Side-chain edits in a minibinder against a TPP-binding domain protein

The target is a protein containing the N-terminal TPP-binding domain of thiamine pyrophosphate (TPP) enzymes. The binding site is mostly helical, with adjoining strands and loops.

Target sequence: MNKESVDAVISGLKKAGVSVVCYLPDSLLKELYPALDADPDIRTIPVTNEGEGAAICGGVFLSGRKAALIMENSGLRASVEHLARLGLGSGIPVIMLMSHRGDLGENNWWAIPHGITMEPILDALRIPYRIVKDAGEIGQAISDSYAWSHTAYHHSAVVLSGGIVR

Starting binder, 79 residues: MSRKLTTREQLRNVMRQYVPEDMDEVDEIVDDDDLSDREVIKKIARRFLEESNDNTFKAFSWAIVEIFEDDERRRRRRR

Structure prediction before any mutation:
């Protein structure tokens, strides 16, 4: 992940008023996590389970602050039960930023399931998403995700793909 | 999905999902008009954090308490 994309994620989150980031680190976004940890305006909460991360973001929302959950797209599968309870059951939105494993052009056999299951799971949970491929798209995608989720009281996702994660 | 939920309605909805057997106690706290929304949320989280065996709800409740304490620390540094 290049510096331009790291800066765009952090700037986009801060412009949206995000002050808490819950994350499970993955290798595609490895440059992002130290930069988030170093930002004095962002409280970071590393987790070992993405579903727990979703629950934490839900609690942050109810406390009156804005959070993001940052994870690999495989973490969507780990979070399904939690996302269903929070969004569909309780009207508590979680905004997710996910690295895009298993897209067309993938060379790692183990990553294919992460890509091919992502959109069907998002659709089944009724979670709108935007797949962004360039650093210039990141800020607007984040802004639109928070506006929608805080109007609808449901989850949304920004999928970090293409040149962002190459 | 177009109806705007209040903070207390969202709290009640999540509590119904995790502690349906305790909703009389939850409703008593949530309906207390002498408490602010922040006080209601804190009281619910602290009351049920120790009582729940559900790890997701514990994480949810922990986050509420932690953020309120972080807000207190931030206010003290500004004074």
């Amino acid at each position: 992940m290049n510096k331009e994309s790291v800066d765009a994620v952090i700037s986009g989150l801060k412009k949206a008023g995000v002050s808490v980031v819950c994350y499970l680190p993955d290798s595609l976004l490895k440059e992002l996590y130290p930069a988030l940890d170093a930002d004095p305006d962002i409280r970071t909460i590393p987790v070992t389970n993405e579903g727990e991360g979703a629950a934490i973001c839900g609690g942050v929302f109810l406390s009156g602050r804005k959070a993001a959950l940052i994870m690999e797209n495989s973490g969507l599968r780990a979070s399904v039960e939690h996302l269903a309870r929070l969004g569909l059951g309780s009207g508590i939105p979680v905004i997710m930023l996910m690295s895009h494993r298993g897209d067309l052009g993938e060379n790692n056999w183990w990553a294919i399931p992460h890509g091919i299951t992502m959109e069907p799971i998002l659709d089944a949970l009724r979670i709108p998403y935007r797949i962004v491929k360039d650093a210039g798209e990141i800020g607007q995608a984040i802004s639109d995700s928070y506006a929608w989720s805080h109007t609808a009281y449901h989850h949304s996702a920004v999928v970090l793909s293409g040149g962002i994660v190459r | 999905m177009s109806r705007k939920l209040t903070t207390r309605e969202q709290l009640r909805n999540v509590m119904r999902q995790y502690v349906p057997e305790d909703m009389d106690e939850v409703d008593e706290i949530v309906d207390d008009d002498d408490l602010s929304d922040r006080e209601v949320i804190k009281k619910i989280a602290r009351r049920f954090l120790e009582e729940s065996n559900d790890n997701t709800f514990k994480a949810f409740s922990w986050a509420i308490v932690e953020i309120f304490e972080d807000d207190e620390r931030r206010r003290r540094r500004r004074r």

The binder's fourth helix lies along the target helix running from Glu52 to Ser63, while its first helix and N-terminal loop meet the target around Arg85 to Ile92 and at Tyr153. All structures and binding outcomes here are computed, and none has been measured. Each design is made from the current lead, initially the starting binder.

The first design changes tyrosine 18 to tryptophan in the first helix and isoleucine 64 to arginine in the fourth. Tyr18 rests against target Arg85, and Ile64 against target Gly59. For this pair, predicted binding is much lower. No reliable arrangement of the complex emerges. A long, charged side chain may fit poorly against the glycine, but the bulkier tryptophan could also contribute.

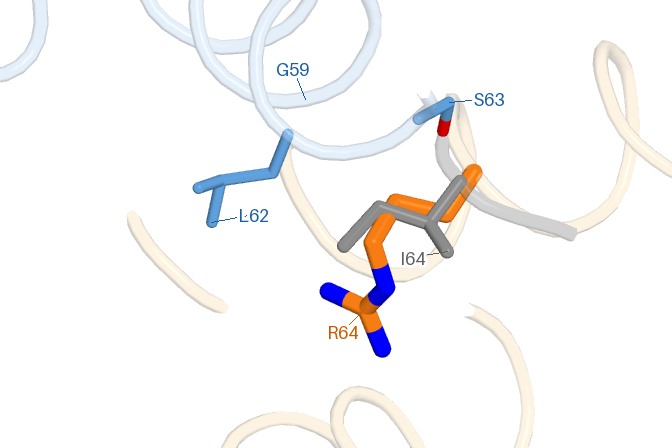
Isoleucine 64 to arginine beside target Gly59, Leu62 and Ser63, with the old side chain gray, the new one orange and target residues blue. In every panel, a dashed line is a polar contact in that particular model; a bond that most other predictions lack is treated as absent in the text.

The next design changes asparagine 13 to glutamate and alanine 63 to arginine. Asn13, in the first helix, touches target Ser90; Ala63, in the fourth, sits against target Ile56 and Gly59. These edits probably impair binding. The binder shifts position, and neither new residue keeps a steady contact. Arginine plausibly cannot fit where a methyl group lay between the helices.

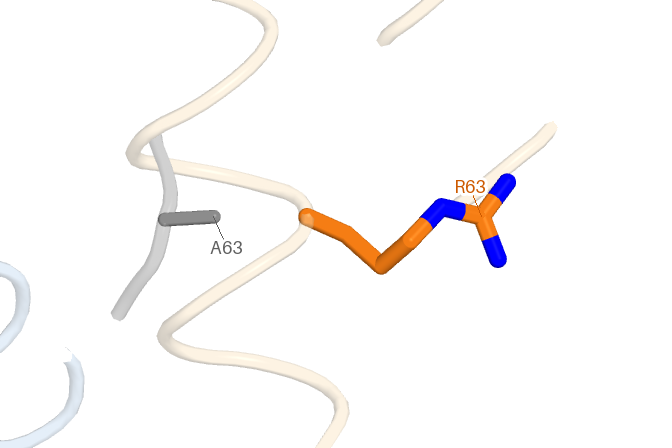
Alanine 63 to arginine, with the old binder overlaid on the new pose.

In the N-terminal loop, serine 2 to histidine is paired with arginine 3 to glycine. Ser2 has no lasting contact, and Arg3 only grazes target Tyr153. Computationally, this binder compares favorably with the current lead and replaces it. His2 hydrogen bonds to the backbone of target Gly87 and Leu88 and lies against Gly91. Binder Met1 gains contact with target Leu88, while binder Lys4 loses its packing against Tyr153. Histidine's reach and glycine's flexibility may together let the loop settle onto the target.

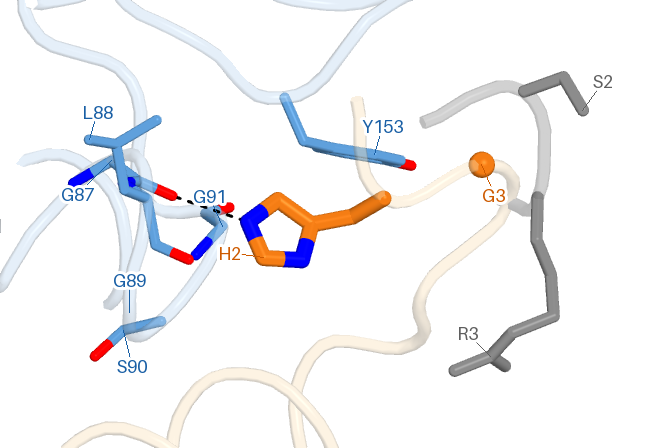
Serine 2 to histidine and arginine 3 to glycine near target Gly87 through Gly91 and Tyr153, with the old binder overlaid on the new pose.

Valine 14 to serine, in the first helix, is combined with alanine 63 to valine. Val14 touches target Ile92 and makes a backbone hydrogen bond to Ser90; Ala63 faces target Ile56 and Gly59. The variant is predicted to associate far less readily than the current lead. Ser14 keeps the hydrogen bond but loses Ile92. Val63 adds target Val60, yet binder Leu11 and Trp62 lose target Leu62 and Ile56, respectively. The branched valine may wedge the helices apart while serine removes nonpolar contact.

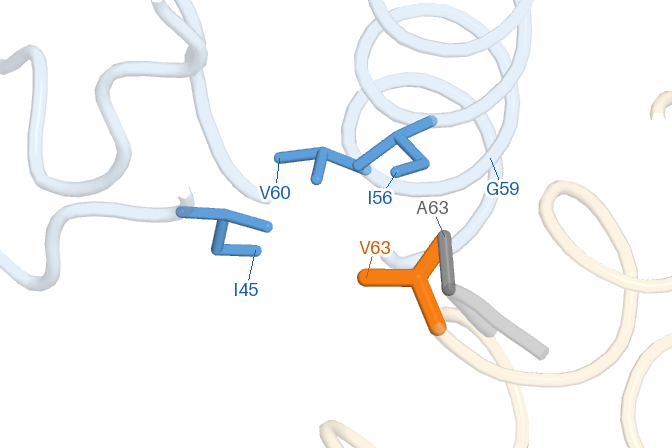
Alanine 63 to valine among target Ile45, Ile56, Gly59 and Val60.

Another design changes leucine 5 to asparagine and phenylalanine 60 to lysine. Leu5, in the loop, lies against target Tyr153. Phe60, in the fourth helix, covers target Ala55, Gly58, Gly59, Leu62, Leu86 and Ile92. With these edits in place, the modelled binder greatly underperforms the current lead. It sits differently, with neither new residue steadily engaged. Burying a charge in this nonpolar patch is probably costly, and losing the leucine may add to the cost.

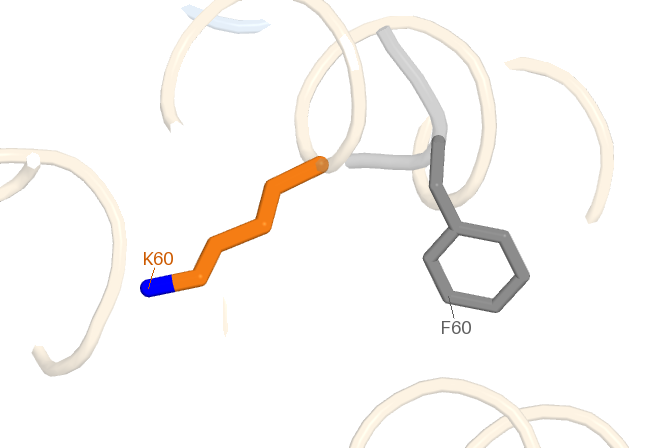
Phenylalanine 60 to lysine, with the old binder overlaid on the new pose.

Isoleucine 64 to lysine and isoleucine 67 to proline both alter the fourth helix. Ile64 touches target Gly59, and Ile67 touches target Val60, Ser63 and Arg65. Once both edits are made, the binder is expected to bind far more loosely, and it cannot be placed with confidence. Proline probably disrupts the helix, while lysine brings charge to a closely packed surface.

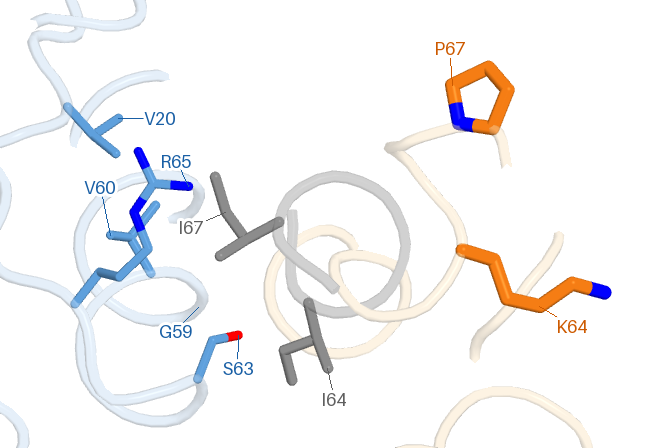
Isoleucine 67 to proline and isoleucine 64 to lysine, overlaid on the earlier pose near target Val20, Gly59, Val60, Ser63 and Arg65.

Phenylalanine 60 to leucine and alanine 63 to leucine alter neighboring helical turns that both touch target Gly59. For these edits, computed binding is much lower. No dependable pose is found. Leucine preserves the nonpolar character of position 60 but considerably enlarges position 63, so crowding there is a reasonable suspicion.

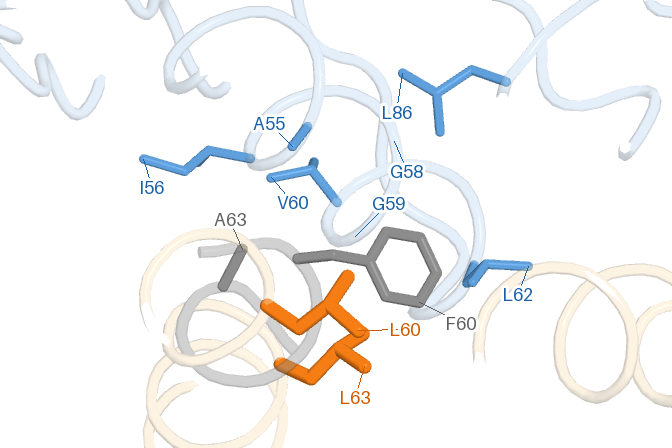
Phenylalanine 60 to leucine and alanine 63 to leucine near target Ala55, Ile56, Gly59, Leu62 and Leu86.

In the first helix, valine 14 to serine now accompanies tyrosine 18 to glutamate. The old side chains touch target Ile92 and Arg85, respectively. The pair probably impairs binding severely. Glu18 forms a salt bridge with target Arg85, but binder Gln17 loses its contacts with that arginine, and Ser14 again loses Ile92. The new charge pair apparently cannot replace the lost packing.

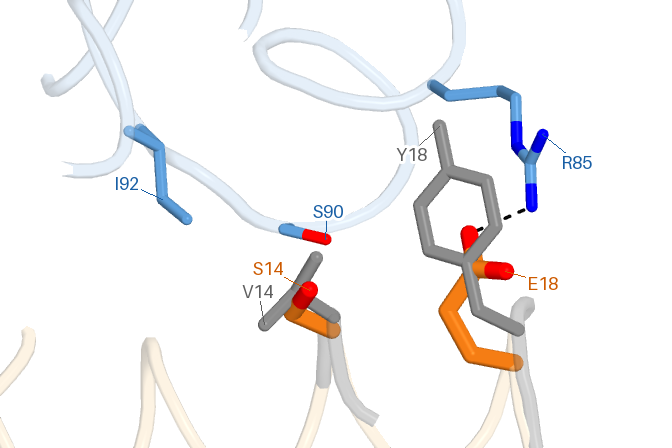
Valine 14 to serine and tyrosine 18 to glutamate beside target Arg85, Ser90 and Ile92.

Valine 14 to glutamate is tried with arginine 74 to lysine. Val14 meets target Ser90 and Ile92, while Arg74, in the fourth helix, lies against the like-charged target Arg65. Computationally, this design binds comparably to the current lead, which is retained. Glu14 keeps the Ile92 contact and adds a hydrogen bond to Ser90, Lys74 stays near Arg65, and the binder's loop loses its contacts with target Leu88. Glutamate's methylene groups may supply packing that serine is too short to provide.

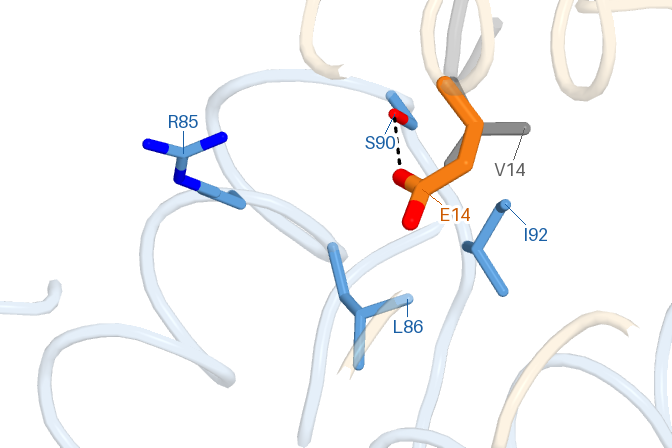
Valine 14 to glutamate among target Arg85, Leu86, Ser90 and Ile92.

The next edits are asparagine 13 to aspartate and phenylalanine 60 to isoleucine. Asn13 touches target Ser90, and Phe60 spans the nonpolar patch around target Gly59. The variant is predicted to associate about as readily as the current lead and is not carried forward. Asp13 keeps Ser90. Ile60 retains only target Ala55, while binder Ile64 gains target Leu62. A smaller hydrophobic residue thus seems tolerable at 60, which points toward position 63 in the earlier double-leucine design.

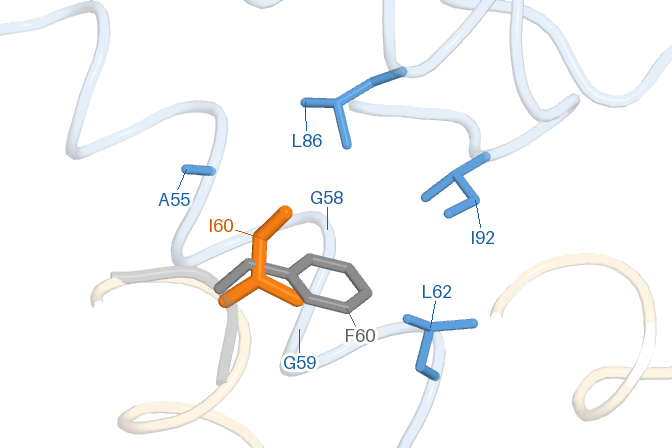
Phenylalanine 60 to isoleucine facing target Ala55, Gly58, Gly59, Leu62, Leu86 and Ile92.

Glutamine 10 to leucine is paired with glutamate 66 to glutamine. Gln10, in the first helix, touches target Phe61 and Tyr153 and hydrogen bonds to the Gly91 backbone. Glu66, in the fourth, forms a salt bridge with target Arg43. With both edits in place, the binder outperforms the current lead in the prediction and succeeds it. Leu10 nestles among target Phe61, Gly91, Ile92 and Tyr153, Gln66 hydrogen bonds to Arg43, and binder Asp54 gains a salt bridge with target Arg85. Leucine plausibly suits its largely nonpolar surroundings better, although neither edit is tested alone.

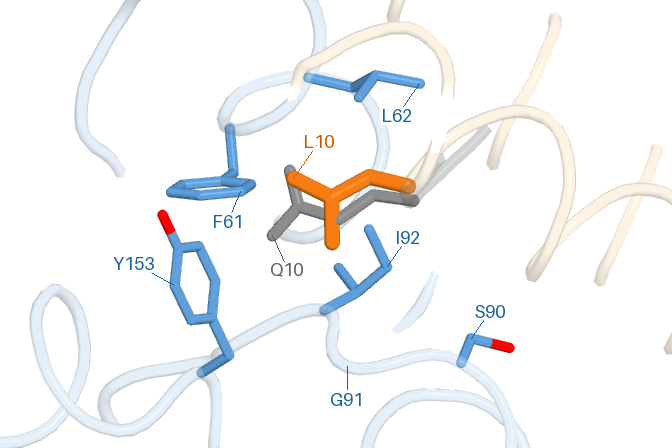
Glutamine 10 to leucine among target Phe61, Leu62, Ser90, Gly91, Ile92 and Tyr153.

The fourth helix then receives threonine 56 to alanine and valine 65 to leucine. Thr56 touches and hydrogen bonds to target His82; Val65 has no steady target contact. Once these edits are made, the binder is expected to bind more tightly, and it becomes the current lead. Ala56 still touches His82, which now hydrogen bonds to binder Tyr18. Binder Gln17 and Ala59 gain packing against target Arg85 and Ile56, respectively, although the Asp54 salt bridge and the contact of Leu10 with target Phe61 disappear. Leu65 remains unengaged. Both edits replace beta-branched residues with better helix formers, so a steadier helix may contribute.

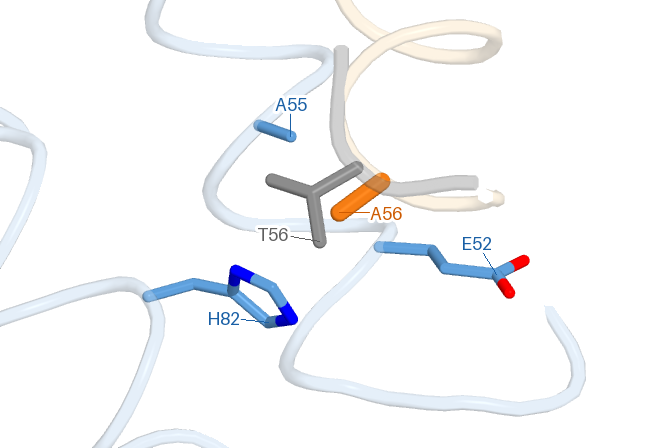
Threonine 56 to alanine beside target Glu52, Ala55 and His82.

Lysine 4 to tyrosine comes with isoleucine 67 to methionine. Lys4 brushes target Tyr153, and Ile67 lies on target Val60, Ser63 and Arg65. For this pair, predicted binding is about steady, and the current lead stays. Tyr4 also only brushes Tyr153. Met67 keeps the old contacts and reaches target Val20 and Arg43, while binder His2 loses its hydrogen bond to target Gly87. Position 67 appears to have room for a longer nonpolar chain.

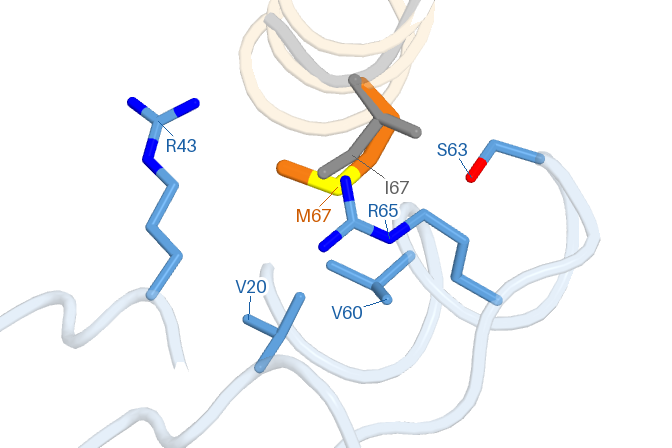
Isoleucine 67 to methionine among target Val20, Arg43, Val60, Ser63 and Arg65.

Tyrosine 18 to tryptophan is next combined with alanine 63 to leucine. Tyr18 engages target His82 and Arg85, and Ala63 meets target Ile56 and Gly59. These edits probably weaken binding greatly. No trustworthy pose results. Leucine may crowd the target helix, and tryptophan lacks the hydroxyl that presumably bonds to His82.

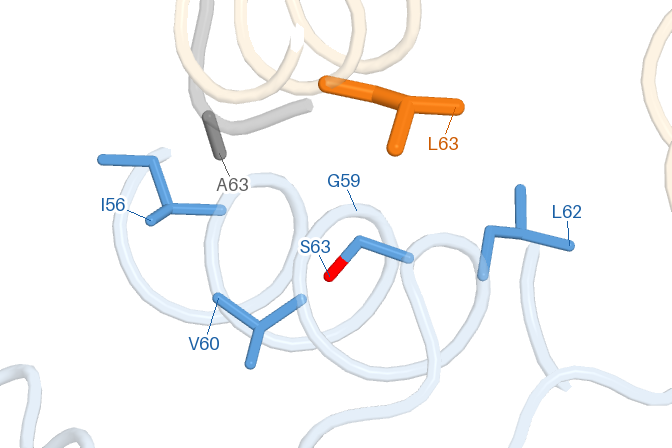
Alanine 63 to leucine near target Ile56, Gly59, Val60, Leu62 and Ser63.

The loop is edited with histidine 2 to arginine and glycine 3 to arginine. His2 hydrogen bonds to the backbone of target Gly87 and touches Gly91 and Tyr153; Gly3 scarcely reaches Tyr153. Computationally, binding is comparable to that of the current lead, which is kept. Arg2 has no lasting contact, Arg3 grazes Tyr153, and binder Asn55 gains contact with target Glu52. The contacts do not explain why losing the histidine costs so little.

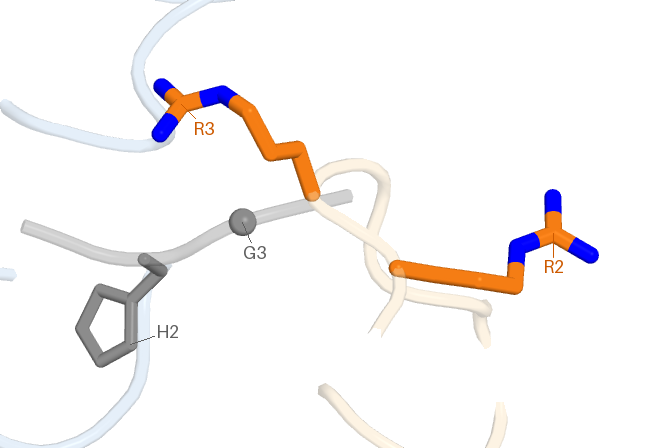
Histidine 2 to arginine and glycine 3 to arginine, with the old binder overlaid on the new pose.

Alanine 63 to leucine is also paired with aspartate 71 to asparagine. Ala63 sits against target Ile56 and Gly59, and Asp71, farther along the same helix, forms a salt bridge with target Arg65. The variant is predicted to associate far less readily than the current lead, and its placement is uncertain. Removing the charge may matter, but every design with Leu63 fares similarly whatever its partner edit, suggesting a steric limit.

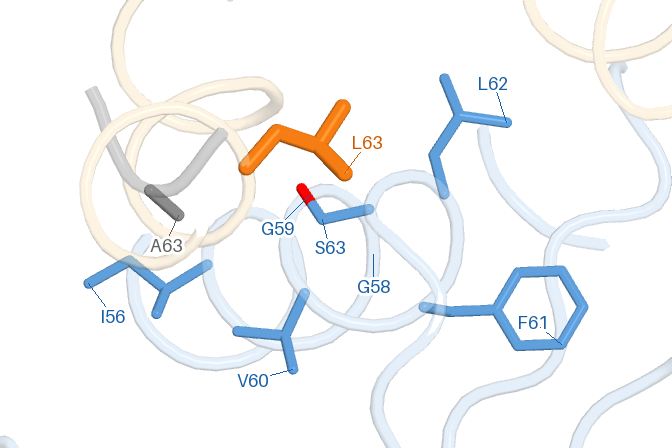
Alanine 63 to leucine, overlaid on the earlier pose near target Ile56 and Gly58 through Ser63.

The best design overall carries serine 2 to histidine, arginine 3 to glycine, glutamine 10 to leucine, threonine 56 to alanine, valine 65 to leucine and glutamate 66 to glutamine. Its interface is modelled with confidence, and its predicted binding is far better than that of the starting binder.

Final sequence: MHGKLTTRELLRNVMRQYVPEDMDEVDEIVDDDDLSDREVIKKIARRFLEESNDNAFKAFSWAILQIFEDDERRRRRRR

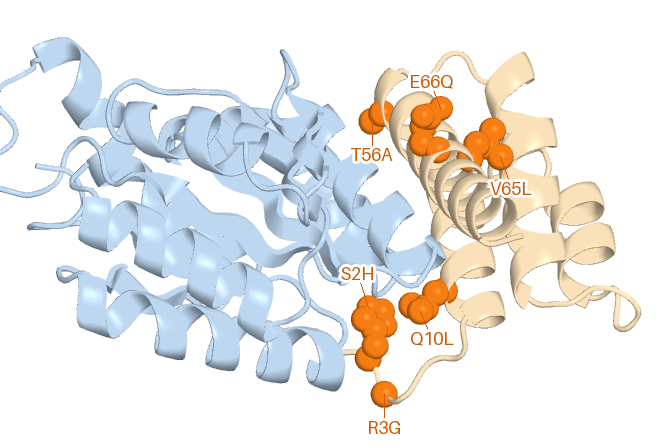
The whole final complex, with the target pale blue, the binder pale orange and side chains that differ from the start as orange spheres.

Because the edits come in pairs, preferences at single positions are inferred. The predictions favor a fourth helix that lies close against target Ile56 and Gly59, with alanine at binder position 63 surrounded by nonpolar residues: phenylalanine or isoleucine at 60, isoleucine at 64, and isoleucine or methionine at 67. The helix formers Ala56 and Leu65 are favored together. At the polar edge, binder Gln66 suffices opposite target Arg43, and binder Asp70 and Asp71 pair with target Arg65.

In the first helix, the predictions favor leucine at 10, a side chain at 14 that reaches target Ile92, and tyrosine at 18 against target His82 and Arg85. The loop pair His2 and Gly3 helps when introduced but later appears replaceable. They disfavor designs with a residue larger than alanine at 63, positive charge at 60 or 64, proline at 67, serine at 14, or tryptophan or glutamate at 18.